# Side-chain replacements in a minibinder against UPF0225 protein CRN84_19280

The target was UPF0225 protein CRN84_19280.

Target sequence: MSKPCPCGSLKNFTQCCYPLISQQAIASTPSALMRSRYSAYVTQDVEYLISTWHDDYRIANLAESVRLSFENTEWQSLTVIKEEPGNGINEGYVEFIAKYRDLKTDRHHVIHERSHFIKQDGRWYYTSGIKPQVGRNEQCPCGSMRKYKKCCGQD

Starting binder sequence: MSRKEEYYRDVEVEGYWFQVLWRRGRGLRLFAFSGPGQKVLSKVGVQSVEEAEESIEQFSPRVRRRLRRAMREVLEEAR

This is the structural model for those sequences.
Amino acid sequence: MSKPCPCGSLKNFTQCCYPLISQQAIASTPSALMRSRYSAYVTQDVEYLISTWHDDYRIANLAESVRLSFENTEWQSLTVIKEEPGNGINEGYVEFIAKYRDLKTDRHHVIHERSHFIKQDGRWYYTSGIKPQVGRNEQCPCGSMRKYKKCCGQD
Amino acid sequence: MSRKEEYYRDVEVEGYWFQVLWRRGRGLRLFAFSGPGQKVLSKVGVQSVEEAEESIEQFSPRVRRRLRRAMREVLEEAR
């Protein structure tokens, strides 16, 4: 069955994130990991999300918290804006915008994050993220041609 | 006292979900989320409330009071 990958890469799921989520392959870059983790949120794959989260950065009861995050969340889109190197080949950053609908309130929300990744023992792991600084009057990095404050920079 | 490997508190306030986590041999960890998968704070390896103060400065006084209380409770349980 041919389905578009949820991550927005324009590839079929079976040719993009599925091999990573099913652990048939290992993400080769921070962007590949980020895309696969987004797809795992869409497909609600708890094991993949936990195993790709760096141990030092995992919260207590991570599996339960991840499962709870699936409730009332309808993922709508992912836009990967850029990947940047960190300090050396074992560190990287990915900036992205993800949109979702809160099914409880029927409100639309935007996650704009610059995520941090580290490579250990040949594998990339997610650690943490920050909200990037974008000038309110700058063009939104999502590609909409709108000012950030009126697009993805809203509250 | 108990020999648990970790103690934690969850704090929900002002649209954030926080976890204050202590792990034996690793110290306090502070995590904050503002939505699904949206982590906005990750501070690891602090040993006291005082060391954590700069990390929580970005939050309102009400949030900071809640976090300080949680940190003290966790550290007391871990003694």
């Amino acid at each position: 069955m041919s389905k578009p990958c949820p991550c927005g890469s324009l590839k079929n799921f079976t040719q993009c994130c599925y091999p990573l989520i099913s652990q048939q392959a290992i993400a080769s870059t921070p962007s590949a990991l980020m895309r696969s983790r987004y797809s795992a949120y869409v497909t609600q794959d708890v094991e993949y999300l936990i195993s790709t989260w760096h141990d030092d950065y995992r919260i207590a009861n991570l599996a339960e918290s991840v499962r709870l995050s699936f409730e009332n969340t309808e993922w709508q889109s992912l836009t990967v804006i850029k990947e940047e190197p960190g300090n050396g080949i074992n560190e990287g950053y990915v900036e992205f915008i993800a949109k979702y609908r809160d099914l409880k309130t029927d409100r639309h929300h935007v996650i704009h994050e610059r995520s941090h990744f580290i490579k250990q023992d040949g594998r990339w792991y997610y650690t943490s993220g920050i909200k990037p600084q974008v000038g309110r009057n700058e063009q939104c990095p999502c590609g909409s041609m709108r000012k950030y404050k009126k697009c993805c920079g809203q509250d | 006292m108990s020999r648990k490997e970790e103690y934690y508190r969850d704090v929900e306030v002002e649209g954030y979900w926080f976890q204050v986590l202590w792990r034996r041999g690793r110290g306090l960890r502070l995590f904050a989320f503002s939505g699904p998968g949206q982590k906005v704070l990750s501070k690891v390896g602090v040993q006291s409330v005082e060391e954590a103060e700069e990390s929580i400065e970005q939050f309102s006084p009400r949030v900071r009071r809640r976090l300080r209380r949680a940190m003290r409770e966790v550290l007391e349980e871990a003694r």

All structures here were computed models of the complex, and all binding outcomes were predicted from them rather than measured.

## The binder's sheet and the target loop around Ile59

The first mutant carried Gln19→Asp in the binder's second strand, and the modelled interface deteriorated sharply. Gln19 had lain against target Ile59 and Ala60 and hydrogen-bonded to the Ala60 backbone. The mutant could not be placed reliably on the target. Aspartate is shorter, charged and has no side-chain donor, so it probably could not reproduce that bond.

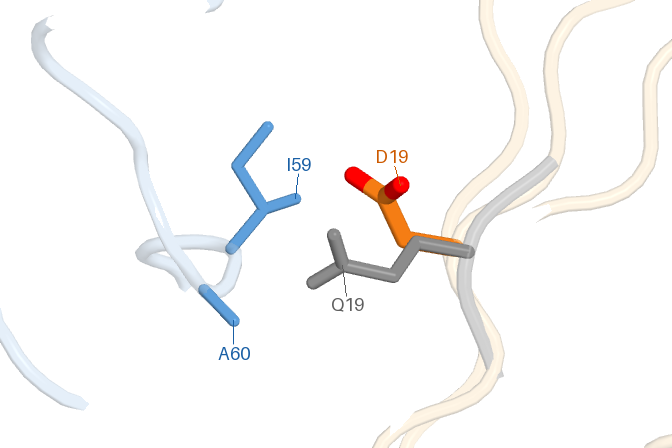
Gln19→Asp beside target Ile59 and Ala60, with the old side chain in gray, the new one in orange and target residues in blue. In every panel, a dashed line is a polar contact in that particular model; the text goes by what most predictions agree on, which may be fewer bonds.

With Ser42→Trp, in a binder loop, the modelled interface deteriorated. The serine had only grazed target Tyr57 and Ser128, and the mutant had no dependable binding mode. There may have been too little room for an indole ring.

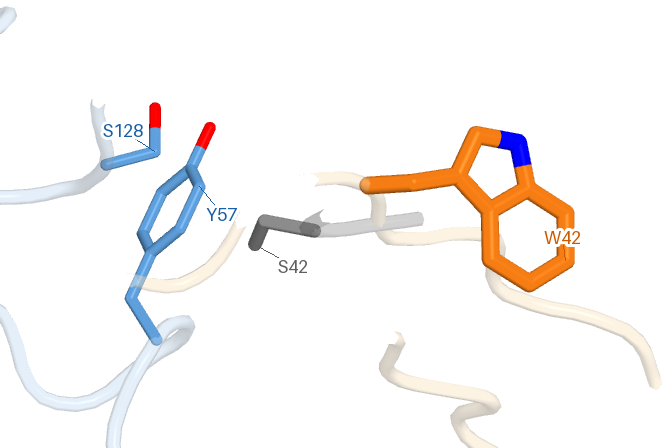
Ser42→Trp with target Tyr57 and Ser128.

Combining Glu6→Asp, Gln19→Arg, Arg23→Leu and Phe33→Trp across the first three strands made the modelled interface deteriorate severely. In the parent, still the starting design, Glu6 had brushed target Ala60, Arg23 had hydrogen-bonded to the backbone of target Asp55 and Arg58, and Phe33 had rested on target Ile59. No convincing complex emerged. Losing the backbone bonds made by binder Gln19 and Arg23 was a plausible cause, though the replacements could not be separated.

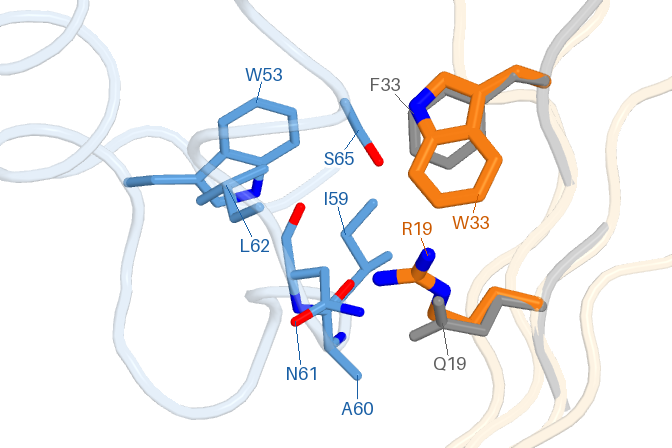
Gln19→Arg and Phe33→Trp among target Trp53, Ile59, Ala60 and their neighbours.

Phe33→Ile, alone in the third strand, improved the modelled interface. Like the ring before it, the isoleucine lay against target Ile59, but the binder shifted. Binder Gln38 moved from target Ile111 to Trp53, and binder Val40 met target Ser128. Meanwhile binder Trp17 left target Ile59, and binder Lys39 lost its bond to the target Thr127 backbone. The smaller, branched side chain may have let the sheet settle more comfortably. This mutant became the parent.

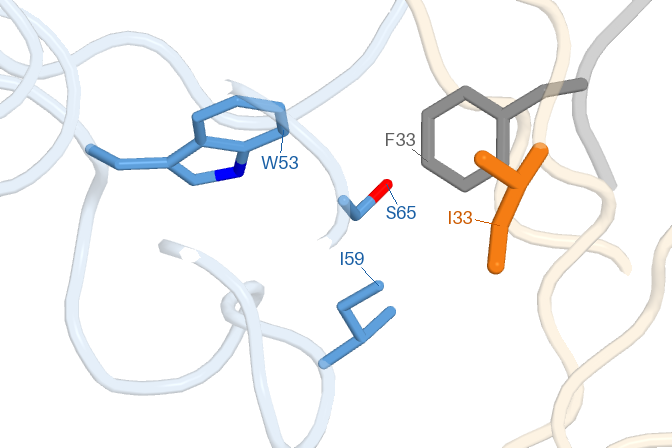
Phe33→Ile with target Trp53, Ile59 and Ser65.

## The fourth strand and its neighbours

The next mutant combined Arg29→Trp in the third strand, Pro36→Phe in the following loop, and Gln38→Trp and Val40→Tyr in the fourth strand. Its modelled interface deteriorated. Binder Arg29 had bonded to the target Asp56 backbone, Pro36 had nestled against target Tyr41, Trp75 and Ile111, and Val40 had covered target Tyr57 and Ser128. Binder Gln38 had hydrogen-bonded to the target main chain at Tyr57, Thr127 and Gly129. The mutant's placement was uncertain, perhaps because so much aromatic bulk could not fit at once.

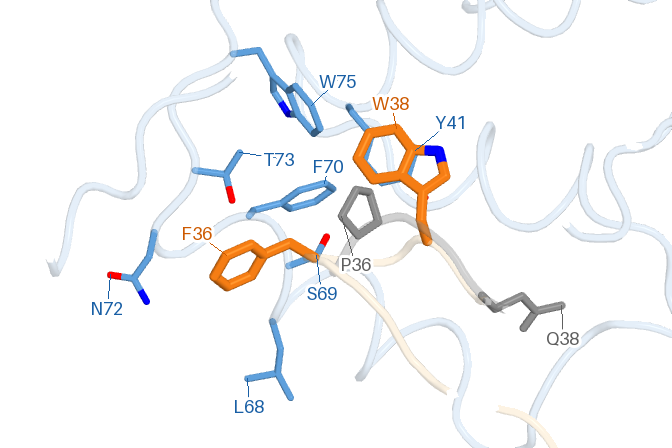
Gln38→Trp and Pro36→Phe near target Tyr41, Leu68, Ser69 and Trp75.

Glu6→Val, Gly25→Glu, Gln38→Gly and Ser55→Tyr together left the modelled interface essentially unchanged. Binder positions 25, in a loop, and 55, in the helix, had no lasting contact before or after, while Val6 skimmed target Ala60 as the glutamate had. Gly38 gave up the glutamine's hydrogen bonds and merely brushed target Tyr100. The binder adopted a different pose, which may have offset that loss. The parent was kept.

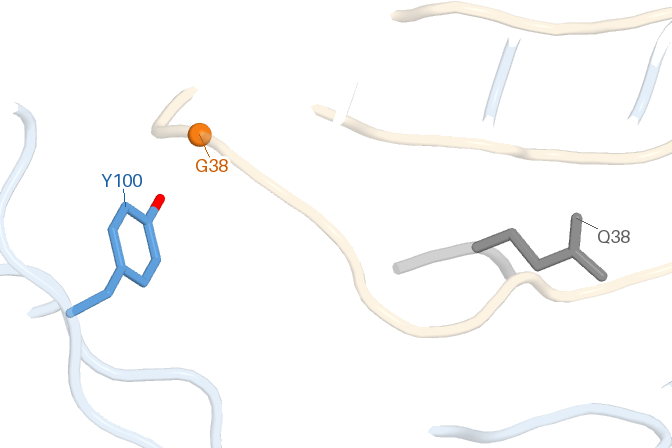
Gln38→Gly with target Tyr100.

When Arg23→Val was made in the second strand, the modelled interface deteriorated. The arginine had reached the backbone of target Asp55 and Arg58, and without it no trustworthy pose was found. Valine offers neither the length nor the hydrogen-bond donors of arginine, which probably explained the cost.

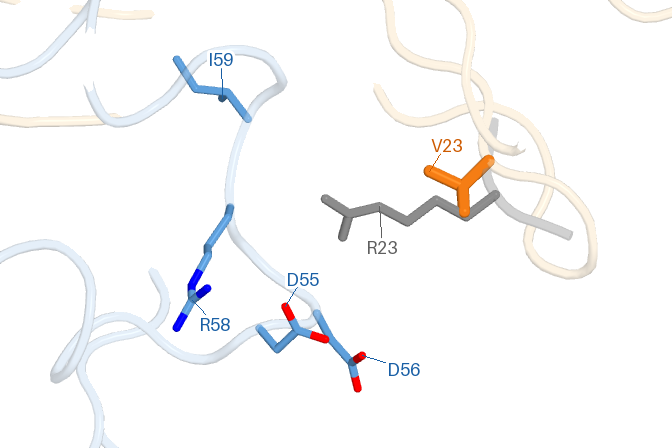
Arg23→Val beside target Asp55, Asp56, Arg58 and Ile59.

A mutant bearing Arg23→Gln, Ile33→Phe, Pro36→Tyr and Gln38→Val showed a large deterioration of the modelled interface. It removed the binder side chains at 23 and 38 that had bonded to target backbone, restored the less favoured phenylalanine at 33, and put a large ring where proline had met target Tyr41 and Trp75. With no well-defined complex, the damage could not be assigned to any one replacement.

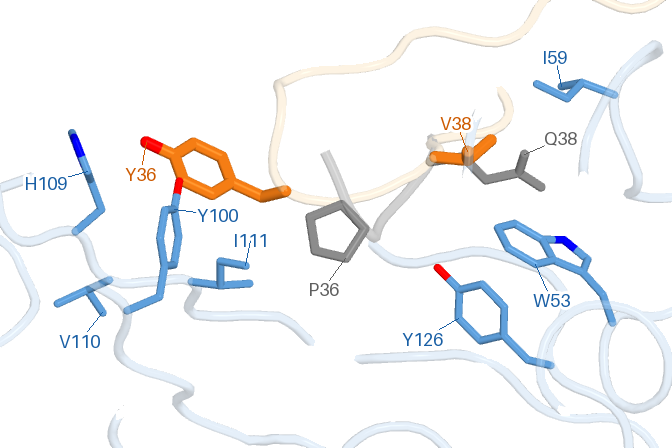
Pro36→Tyr and Gln38→Val among target Trp53, Ile59, Tyr100, Ile111 and Tyr126.

With Lys39→Ser, in the fourth strand, the modelled interface improved. The lysine had made only glancing contact with target Gly129, whereas the serine hydrogen-bonded to Glu113 on a target strand. A short hydroxyl side chain can engage a carboxylate while giving up little flexibility, which may have been its advantage. Ser39 joined Ile33 in the parent.

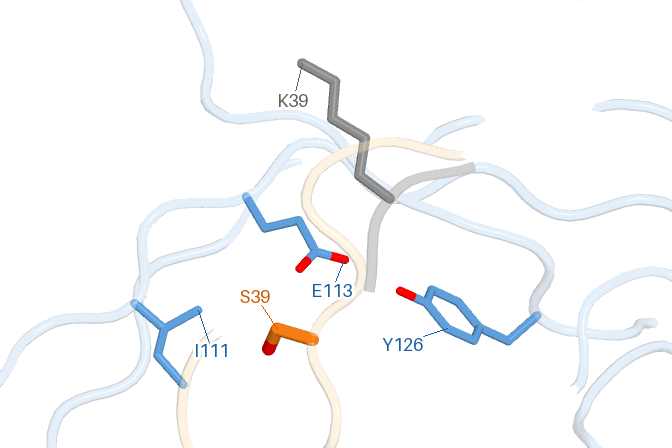
Lys39→Ser with target Ile111, Glu113 and Tyr126.

Val44→Pro, in the loop beyond that strand, caused the modelled interface to deteriorate. Neither residue held a contact with the target. Elsewhere, binder Pro36 regained contact with target Tyr41 and Ile111, and binder Gln38 its bond to the target Tyr57 backbone, so the contacts did not explain the result.

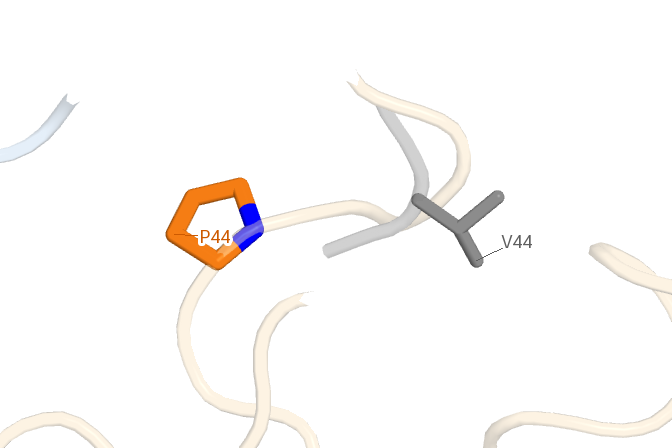
Val44→Pro, with no target residue near enough to be drawn.

## The sheet face and the target's strands

Gln19→Ala, in the second strand, made the modelled interface deteriorate steeply. A methyl group could not supply the glutamine's bond to the target Ala60 backbone and offered less surface to target Ile59, and the mutant found no reliable seat. Since neutral alanine and charged aspartate both fared badly, the loss of the glutamine itself was the likely problem.

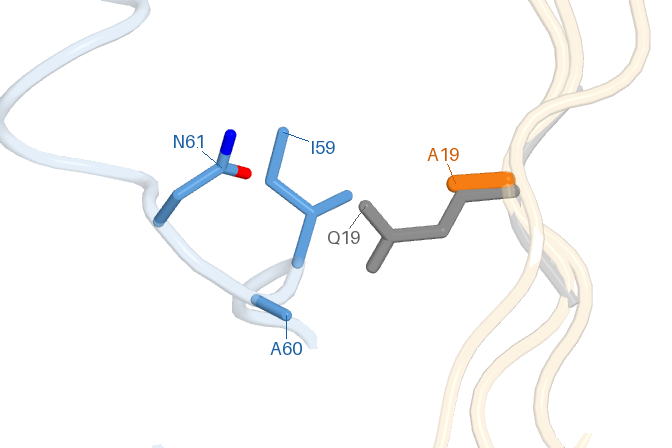
Gln19→Ala beside target Ile59, Ala60 and Asn61.

After Phe31→Leu in the third strand, the modelled interface deteriorated greatly. The ring had spanned target Tyr57, Arg58 and Ile59. Leucine kept Tyr57 and Ile59 but lost Arg58, while binder Pro36 picked up target Ser69. The penalty was large for so modest a change in contacts, suggesting that a broad, flat ring supported this target loop in a way leucine could not.

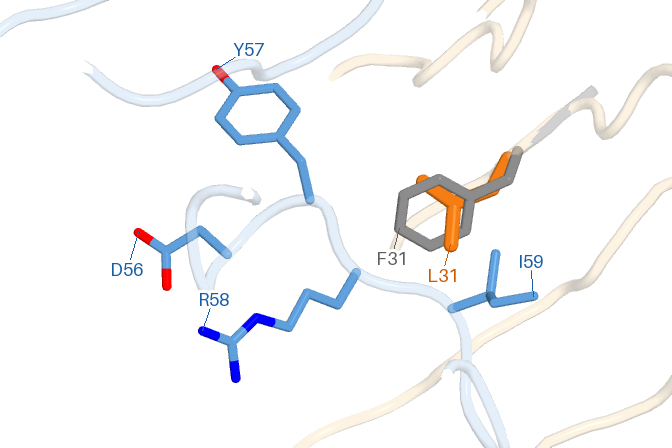
Phe31→Leu against target Asp56, Tyr57, Arg58 and Ile59.

The fourth-strand replacement Gln38→Glu left the modelled interface about level with the parent's. In that parent, the glutamine had leaned on target Trp53 and hydrogen-bonded to target Ser65. The glutamate lay against target Ile111 instead, and the binder shifted so that its Ser42 met target Ser128 and its Val44 met target Tyr57. Gains and losses apparently balanced, and the replacement was not carried forward.

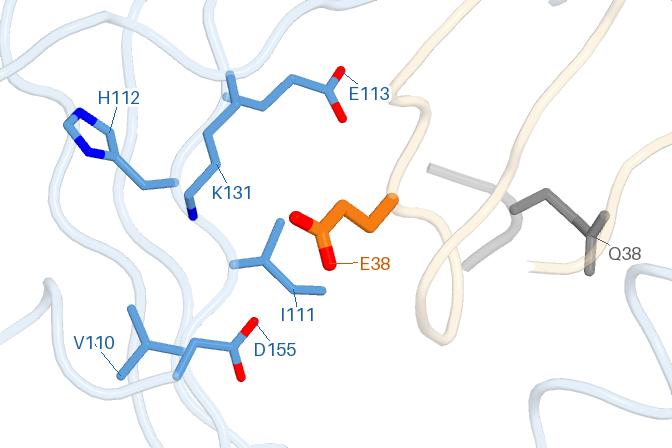
Gln38→Glu near target Ile111, His112, Glu113 and Lys131.

Glu6→His, Tyr8→Phe, Leu21→Phe and Ser39→Leu, all in the binder's strands, together brought a severe deterioration of the modelled interface. His6 lost a light touch on target Ala60, Phe8 stayed against that alanine, and Phe21 reached it as well as target Ile59. Leu39 exchanged the bond to target Glu113 for contact with target Trp53 and Ser128 and a main-chain bond to Gly129. Binder Arg23 gained a salt bridge to target Asp55 but released the Arg58 backbone. The lost hydrogen bonds may have outweighed the added packing, although no single cause was isolated.

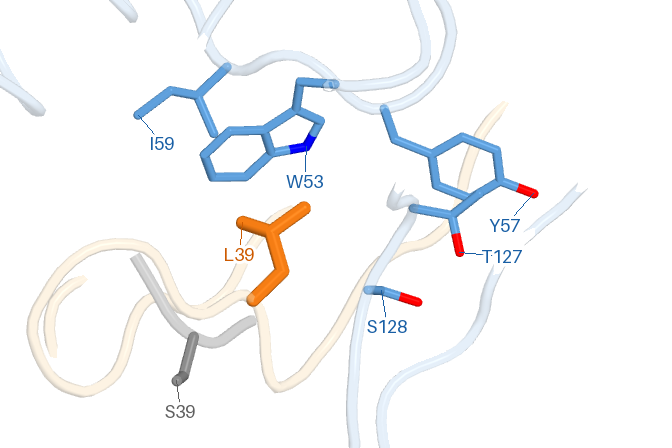
Ser39→Leu with target Trp53, Tyr57, Ile59, Thr127 and Ser128.

## The loops flanking the fourth strand

In the mutant with Phe31→Tyr, Gln38→Glu and the loop replacements Leu41→Gly and Lys43→Ala, the modelled interface deteriorated. Binder Tyr31 kept target Tyr57 and Ile59 but lost Arg58, as leucine had. Binder Glu38 again lay against target Ile111, this time close to the like charge of target Glu113. Binder Gly41 formed a main-chain bond with target Gly129, which the leucine had only skimmed, and position 43 stayed out of contact. Repulsion may have contributed, but Gln38→Glu alone had been neutral, so the accompanying replacements probably mattered.

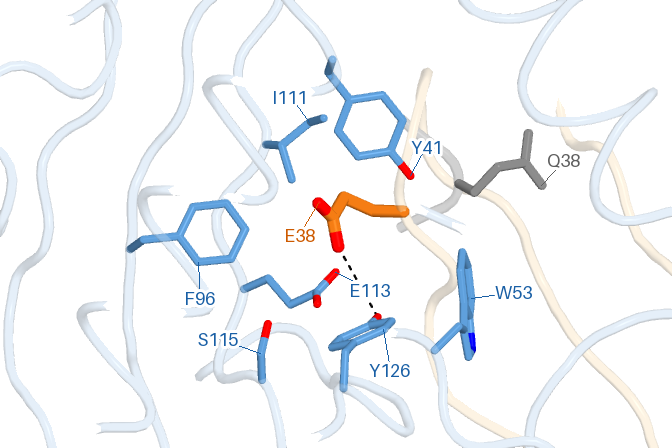
Gln38→Glu among target Trp53, Phe96, Ile111, Glu113 and their neighbours.

Tyr7→Ala and Ala32→Lys in the strands came with Pro36→Leu and Val44→Pro in the loops, and the modelled interface improved. Binder positions 7, 32 and 44 had no persistent target contact in either design. Pro36 had rested on target Tyr100 in the parent, whereas Leu36 sat among target Tyr38, Tyr41, Trp75, Phe96 and Ile111, with its backbone hydrogen-bonded to Tyr41.

The pose shifted, and binder Gln38 again bonded to the backbone of target Tyr57 and Thr127. Binder Arg26 settled against target Asp56, while binder Arg23 and Arg26 lost their links to target Asp55 and binder Phe31 left target Tyr57. Burial of leucine in a largely aromatic pocket was the most obvious explanation, but that replacement was never tested alone, and Val44→Pro by itself had been unfavourable. All four replacements passed into the parent.

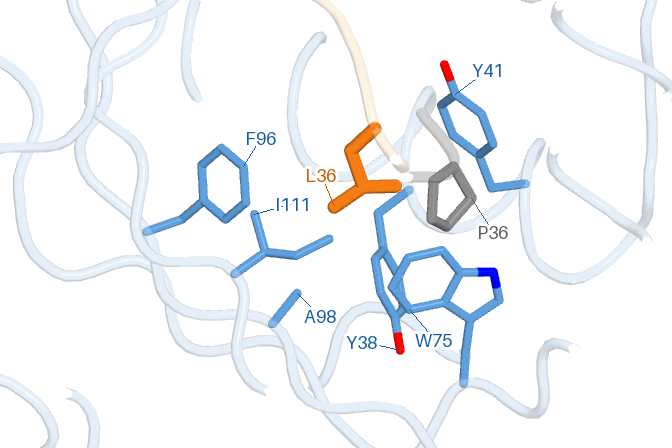
Pro36→Leu with target Tyr38, Tyr41, Trp75, Phe96, Ala98 and Ile111.

With Glu6→Asp, Ile33→Val, Leu36→Lys and Gln38→Phe, the modelled interface deteriorated sharply. The binder shifted, and its Asp6 and Val33 made no lasting contact. Lys36 kept target Trp75 and Ile111 but left Tyr38, Tyr41 and Phe96, reaching target Tyr100 and bonding to Thr73 and the Ser69 backbone instead. Binder Phe38 lay against target Trp53, Tyr57 and Ile59 without any of the glutamine's hydrogen bonds. Binder Gln19 also slipped off target Ile59, and binder Arg23 traded target Arg58 for Asp55. A charge ill suited to the pocket and the loss of backbone bonds could both have contributed.

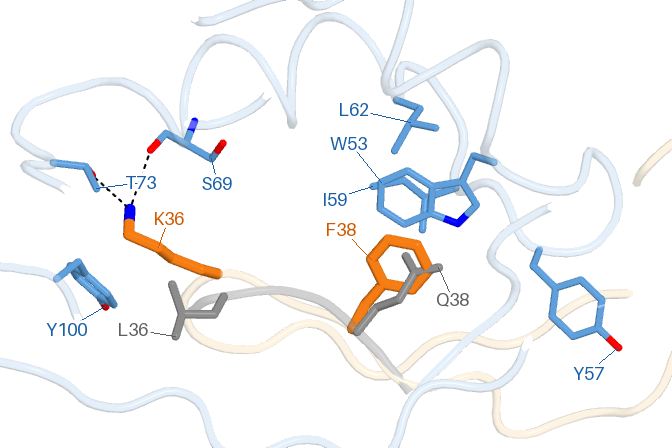
Leu36→Lys and Gln38→Phe among target Trp53, Tyr57, Ile59, Ser69, Thr73 and Tyr100.

## The interface as a whole

The best design carried Tyr7→Ala, Ala32→Lys, Phe33→Ile, Pro36→Leu, Lys39→Ser and Val44→Pro. Its modelled interface was confidently predicted and greatly improved over that of the starting binder.

Final binder sequence: MSRKEEAYRDVEVEGYWFQVLWRRGRGLRLFKISGLGQSVLSKPGVQSVEEAEESIEQFSPRVRRRLRRAMREVLEEAR

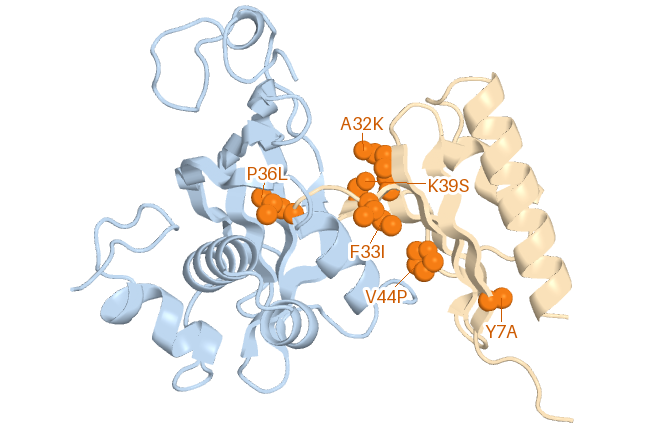
The whole final complex, with the target in pale blue, the binder in pale orange and the side chains that differ from the start as orange spheres.

The predictions favoured a binder that gripped the target loop from Asp56 to Ala60 with both packing and bonds to its backbone. That meant glutamine at binder position 19 for target Ala60, arginine at 23 for target Arg58, and phenylalanine at 31 with the smaller isoleucine at 33 around target Ile59. In the final model, binder Tyr8 also met target Ala60, binder Trp17 met target Leu68, and binder Arg26 formed a salt bridge with target Asp56, though none of these was varied alone.

Beyond that loop, the favoured design placed an aliphatic side chain, Leu36, in the target pocket lined by Tyr38, Tyr41, Trp75, Phe96 and Ile111. Its Gln38 lay against target Trp53 and Ser128 and bonded to the nearby main chain, although earlier parents had tolerated glycine or glutamate there with a change of pose. Serine was preferred to lysine at binder position 39, even though its bond to target Glu113 was not among the final model's main contacts.

The predictions argued most directly against shortening binder Gln19 or Arg23, exchanging the ring at 31 for leucine, and putting tryptophan at 42. Aromatic residues or lysine at 36 and aromatic residues at 38 appeared only in unfavourable combinations, so the case against them was less certain.